# A helical minibinder against an arrestin-like domain

A tyrosine in a loop rich in aromatic residues marks the site examined here, on an arrestin-like N-terminal domain-containing protein from the Terrabacteria group. Nearby lie a strand tryptophan and a short, charged loop. All structures are predictions, and the binding outcomes are computed from their interfaces rather than measured.

Target sequence: MARADIRITLRDQPEGEDLLAFHPGEVVQGYVEILPHEDLQCRHVFARLRWQTEGRGDRDEGVGIEQDLFQGKLQSGLSRMFSFHLVVPDQPWSYAGHYVSIVWALEAMIDLPWSRDLRERMPVVIAPAWR

Starting binder: MKMEESIANQARELLRILNEDDVSPEERQQIIEDIRNLLKSSGFPFDEIEEFIEENVDDEKVEEVVEEFVEMLKSR

In silico complex, binder last:
Amino acid sequence: MARADIRITLRDQPEGEDLLAFHPGEVVQGYVEILPHEDLQCRHVFARLRWQTEGRGDRDEGVGIEQDLFQGKLQSGLSRMFSFHLVVPDQPWSYAGHYVSIVWALEAMIDLPWSRDLRERMPVVIAPAWR
Amino acid sequence: MKMEESIANQARELLRILNEDDVSPEERQQIIEDIRNLLKSSGFPFDEIEEFIEENVDDEKVEEVVEEFVEMLKSR
């Protein structure tokens, strides 16, 4: 049984894409909705854009940008919504290579003391604007 | 980990693969393409990327030269 239901909703979704695509400098806006199934004492609730490497080398990862949405108690059975806005970082760009890839995700994360964090992720592509 | 350190580490690993005896011409081009795009995606200008490729990729002592270059990337 999940300790909370987490849902990410984007305010404006790119048309006609299986993967969501953004350009550096764009503002990604949306909401994180959380329905706790137990009381949660949150150190942080983050919305973030995270990248990681995939391929032949070691897996590396980092946070490109994050917004701290909330600190405190979320009550069991009471749905909460938190808006976010994230400016897409300049680097690194998404890259699908033969030996290495750079992949991005939009992540909602509930940071809890003394227990595993709760996470929901949505894959995204970050690439320079086409002109 | 910082993006610059991660990119440098990934480039180092690709250069190690180039030292393998069994790398085909097609695999070599794929590796070089991945190195270029890793560096480009992290904000290096075209001239620096191509200088790196010309000076370091075709030499059998690539690992030693790459270590110096990787350290310079980490110091930026």

The binder's first helix runs from target W51, past the charged R56–D60 stretch, to that tyrosine, Y99. Its second helix follows the target's aromatic loop from Y99 back to W93 and covers V100 and I102. Each mutant of the binder is made from, and compared with, the working design, the highest-ranked sequence up to that point.

## The second helix and the target's tryptophans

E27P+E33D ranks lower than the starting binder. Both positions are peripheral: residue 27 grazes target Y99 before and after, while D33 keeps a faint contact with target Y95 and loses that with H98. Proline and aspartate generally suit helices less than glutamate does, which may matter more than these small contact changes.

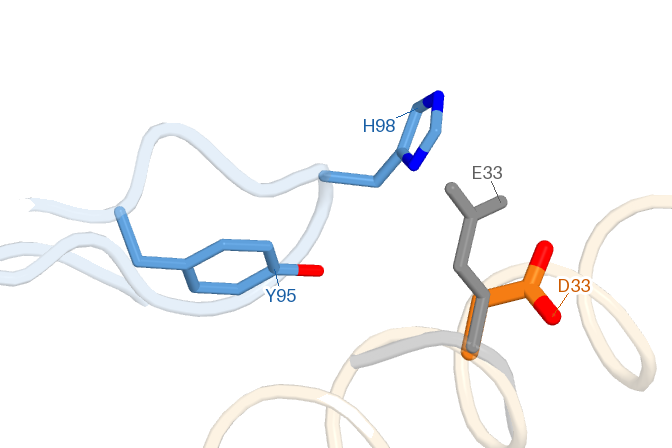
Binder E33D beside target Y95 and H98, with the old side chain gray, the new one orange and target residues blue. Only one of the repeated predictions is pictured each time, with dashes for its possible hydrogen bonds; only those that persist from model to model count as bonds in the text.

S6K+S41N is predicted to bind better and becomes the working design. Binder K6 still lies against target W51 and D60, but trades serine's hydrogen bond to D60 for one to the E61 backbone. Binder N41 keeps the main-chain pairing with target W93 and adds a hydrogen bond to the S94 backbone. Elsewhere, binder I7 gains target W51, while binder E13 and K40 lose their packing against G57 and W93, respectively. Longer polar side chains plausibly help by reaching the target backbone, though neither mutation is tested alone.

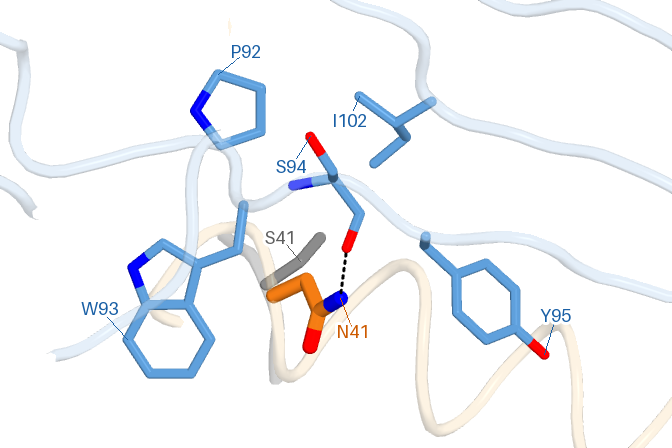
Binder S41N with target P92, W93, S94, Y95 and I102.

I17S+N41D brings a large predicted loss. In the working design, I17 rests against target R56 and N41 bonds to the target's S94 backbone. The mutant cannot be placed reliably, so any explanation is inference: serine offers less nonpolar surface, and aspartate lacks the amide's hydrogen-bond donor.

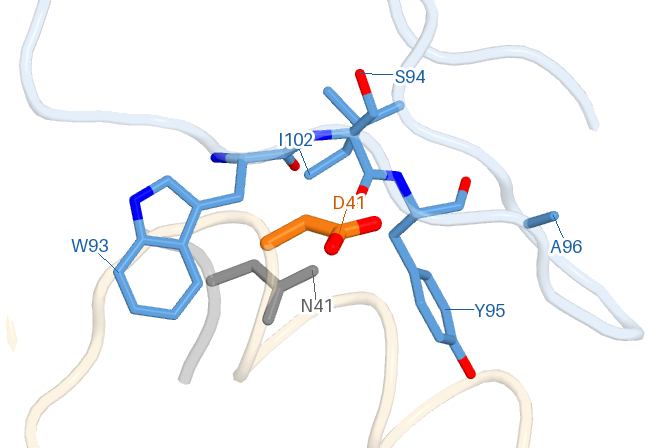
Binder N41D laid onto the earlier pose, near target W93, S94 and Y95.

## Along the aromatic loop

Q10N+Q30L+D34M ranks far lower, and its position on the target is uncertain. Before mutation, binder Q10 hydrogen-bonds to target T53, D60 and the D58 backbone, and binder Q30 leans on H98 and Y99. Binder D34 bonds to target Y95 and the backbone of H98, Y99 and V100. Methionine could not reproduce that network, although the other mutations may share the cost.

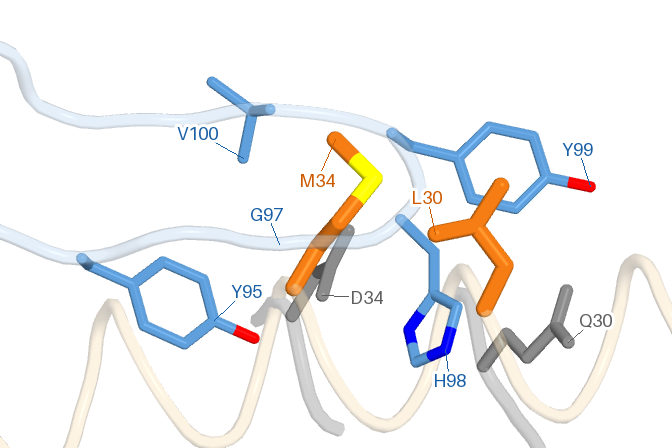
Binder D34M and Q30L superimposed on the earlier pose, with target Y95 and G97–V100.

With M3Y+L14F, the modelled interface deteriorates. Binder Y3 retains methionine's contacts with target W51, Q91 and P92 and adds a hydrogen bond to Q91. Binder F14 presses against target R56, Y99 and V100, where leucine only skims the latter two. Binder E13 and K40 also gain contacts, so the contacts leave this loss unexplained.

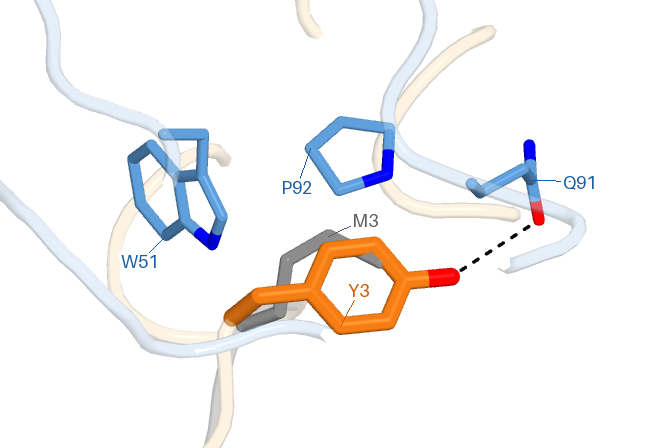
Binder M3Y among target W51, Q91 and P92.

L38I+N41L is predicted to bind far worse. Binder residue 38 still covers target V100 and I102, residue 41 still pairs with W93, and both now meet Y95. Leucine, however, cannot make asparagine's hydrogen bond to the target's S94 backbone. That loss may contribute, as may the different branching of isoleucine.

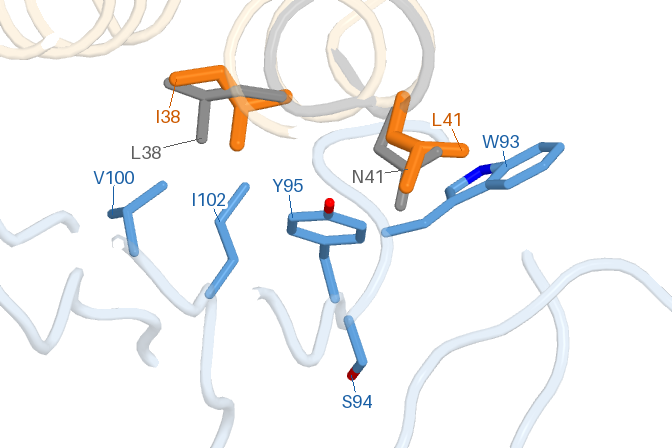
Binder N41L and L38I with target W93–Y95, V100 and I102.

A large predicted loss follows E13M+L14E, for which no dependable complex emerges. In the working design, E13 bonds to the backbone of target D58 despite their like charges, and L14 sits at the edge of target Y99 and V100. Methionine would remove the repulsion along with any side-chain hydrogen bond, while glutamate at 14 probably fits poorly beside a largely nonpolar patch.

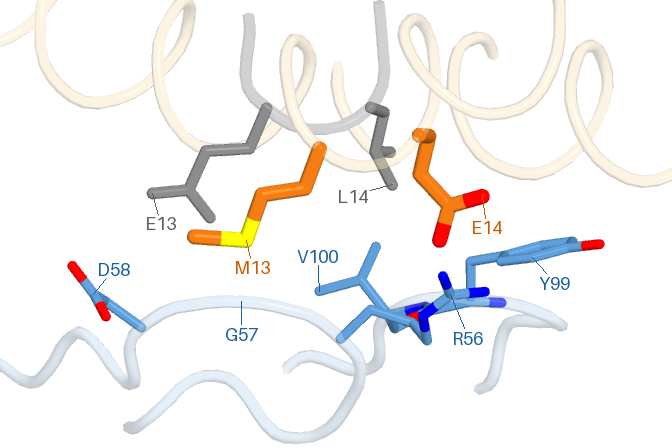
Binder E13M and L14E placed on the earlier pose, beside target R56–D58, Y99 and V100.

N37M+N41H ranks far below the working design. Binder M37 lies against target Y95 as asparagine does. Binder H41 preserves the hydrogen bonds to the target's W93 and S94 backbone and additionally touches Y95. The contacts offer no clear cause, but they show that keeping the S94 bond does not guarantee a favorable prediction.

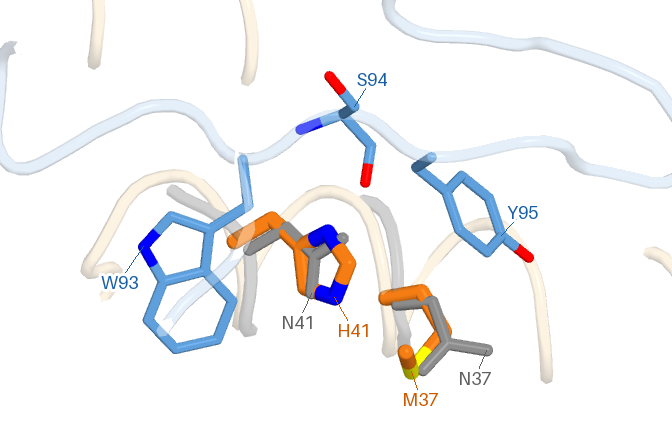
Binder N41H and N37M alongside target W93, S94 and Y95.

The modelled interface deteriorates sharply with E27A+D34N, leaving no trustworthy placement. Binder E27 only brushes target Y99, whereas D34 engages the backbone from H98 to V100, making D34N the likelier cause, though it is not isolated. A carboxylate is well suited to gathering backbone NH groups, and the similarly sized amide replaces an acceptor with a donor and removes the charge.

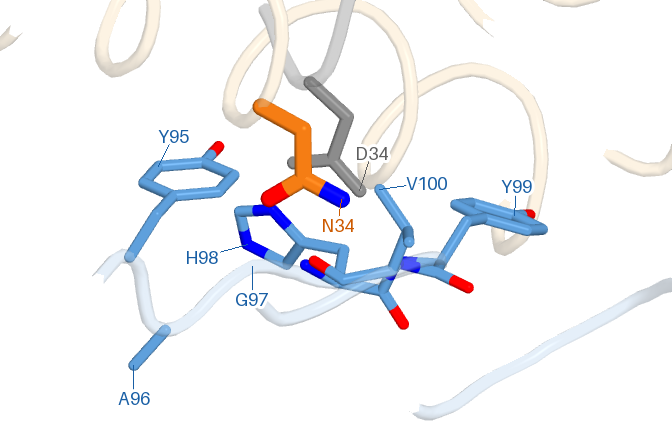
Binder D34N overlaid on the earlier pose, with target Y95 through V100.

E13I+L14T+E27Y is predicted to bind much worse, and its new contacts cannot be read with confidence. Isoleucine at 13 has no polar group to offer the target's D58 backbone, and threonine at 14 would cover less of Y99 and V100. Tyrosine adds bulk where binder E27 scarcely meets target Y99. Any of these could contribute.

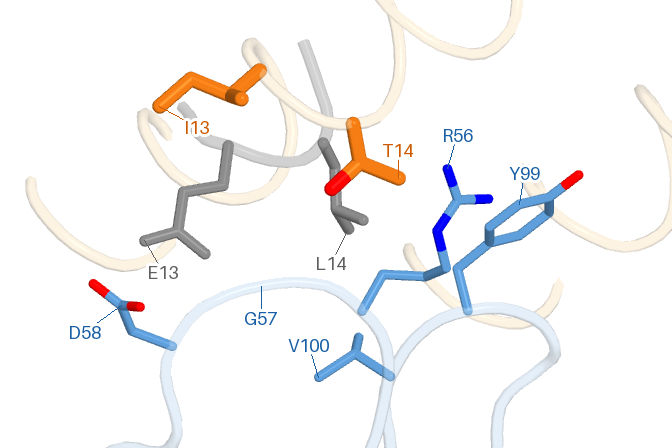
Binder E13I and L14T set on the earlier pose, near target R56–D58, Y99 and V100.

## The nonpolar strand surface and the rim

L38V+S42A yields a predicted gain, and both mutations are carried forward. Binder V38 keeps leucine's contacts with target V100 and I102. Binder A42 remains in light contact with target Q91 and P92 but no longer grazes I102. With no new contact to explain the gain, an easier fit of smaller side chains or alanine's preference for helices is only a possibility.

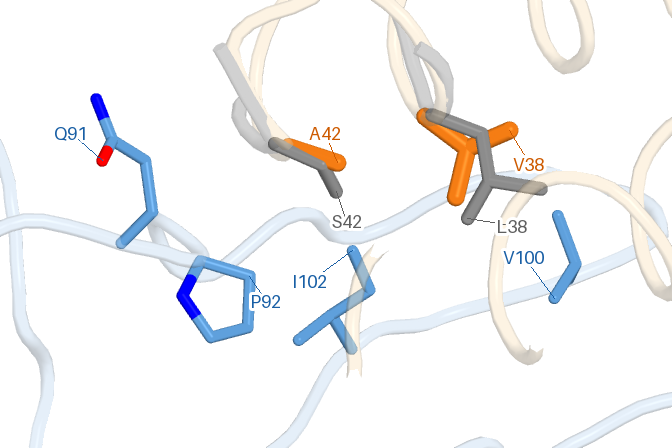
Binder L38V and S42A facing target Q91, P92, V100 and I102.

I17M+E33M ranks about level with the new working design and is not adopted. Binder M17 keeps target R56 and extends to Y99, while M33 stays marginally in touch with Y95 and loses H98. These rim positions appear to tolerate methionine, unless opposing effects cancel.

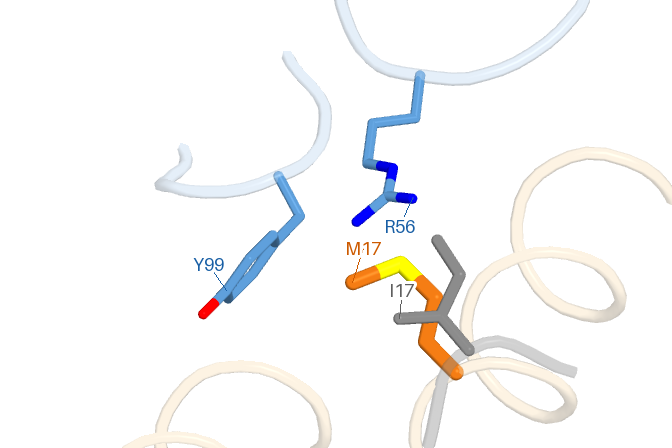
Binder I17M with target R56 and Y99.

K6R+I7V+E33N ranks far lower, without a reliable bound arrangement. In the working design, K6 lies along target W51 and D60 and bonds to the E61 backbone, I7 contacts W51 and I102, and E33 is peripheral. Arginine changes the geometry of the charged tip and valine shortens the nonpolar contact, so a poorer fit around target W51 is plausible.

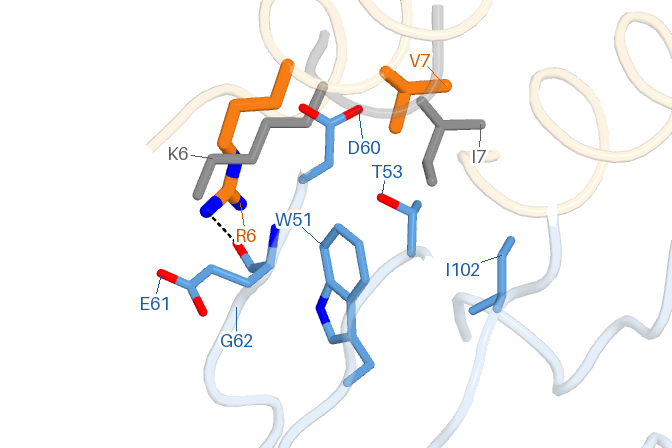
Binder K6R and I7V mapped onto the earlier pose, with target W51, D60, E61 and I102.

## The first helix, the charged loop and its flanking strands

Q10T+E27Q produces a large predicted loss. Binder T10 still hydrogen-bonds to target T53 and D60 and touches V100, but loses the D58 backbone; residue 27 remains at the fringe of Y99. Neighboring contacts shift too: binder N9 engages target D58 and D60, K6 gives up D60 and E61, and I7 leaves I102. The shorter side chain may seat the helix less favorably.

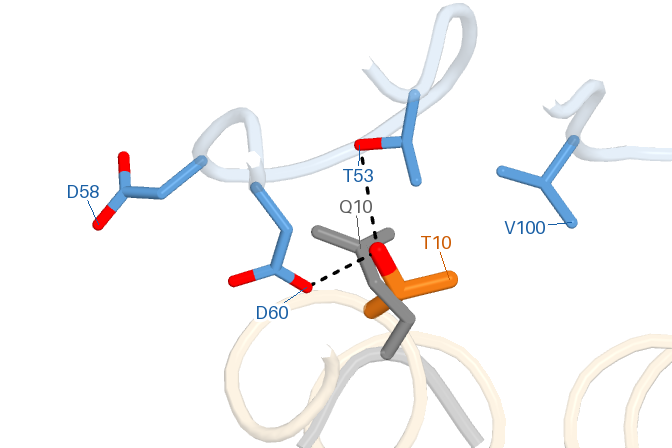
Binder Q10T among target T53, D58, D60 and V100.

The modelled interface improves with N9H+E13Q+D21E, which becomes the working design. Binder positions 9 and 21 previously lack a consistent partner; now H9 hydrogen-bonds to target D60, and E21, in the loop after the first helix, forms a salt bridge with target R56. Binder Q13 lies against target G57 and D58 and bonds to the D58 backbone, where glutamate only brushes G57. Together, the mutations seem to match the local charges, removing an acid near D58 and extending another toward R56.

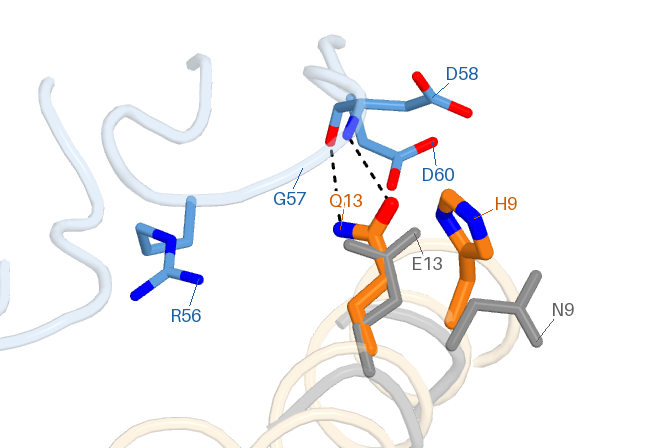
Binder E13Q and N9H beside target R56, G57, D58 and D60.

I7L+V70I leaves predicted binding essentially unchanged and is not kept. Binder L7 retains target W51 and I102 and adds P92, while binder N41 gains a hydrogen bond to the W93 backbone. Binder residue 70, in the fourth helix, has no persistent target contact in either form. These conservative exchanges appear tolerated.

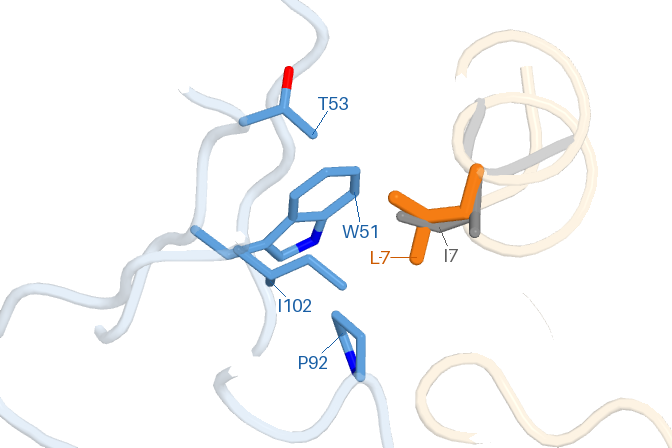
Binder I7L with target W51, T53, P92 and I102.

## The whole interface

The best design carries S6K+N9H+E13Q+D21E+L38V+S41N+S42A. It ranks far higher than the starting binder, and its interface is predicted with confidence.

Final binder: MKMEEKIAHQARQLLRILNEEDVSPEERQQIIEDIRNVLKNAGFPFDEIEEFIEENVDDEKVEEVVEEFVEMLKSR

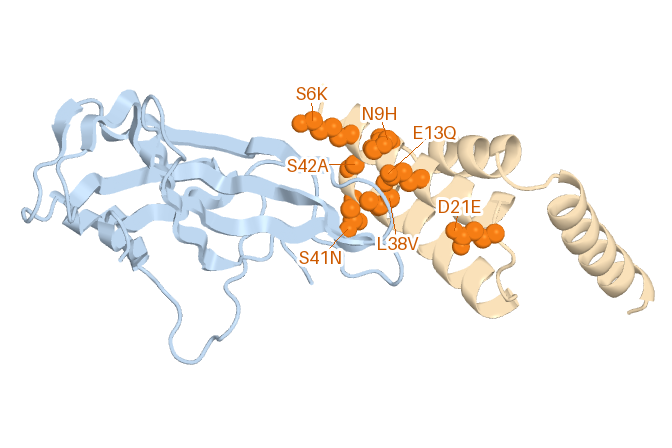
The final complex, with the target pale blue, the binder pale orange and side chains that differ from the start as orange spheres.

The predictions favor a binder that meets the target's exposed backbone with polar side chains of suitable length. On the second helix, these are aspartate at 34 for target H98–V100 and asparagine at 41 for W93 and S94. On the first, they are glutamines at 10 and 13 for target D58 and lysine at 6 for E61. Histidine at 9 and glutamate at 21 add partners for target D60 and R56.

Between these polar contacts, the models prefer aliphatic residues: binder M3 and I7 (or L7) against target W51, L14 against Y99 and V100, and compact V38 over I102, with A42 nearby.

Because every mutant combines mutations, the warnings for individual positions are inferences. The predictions argue against replacing binder D34, shortening Q10, putting a polar, charged or aromatic residue at 14, or exchanging N41 for aspartate, leucine or histidine. They also give no reason to add bulk merely to touch more of the target.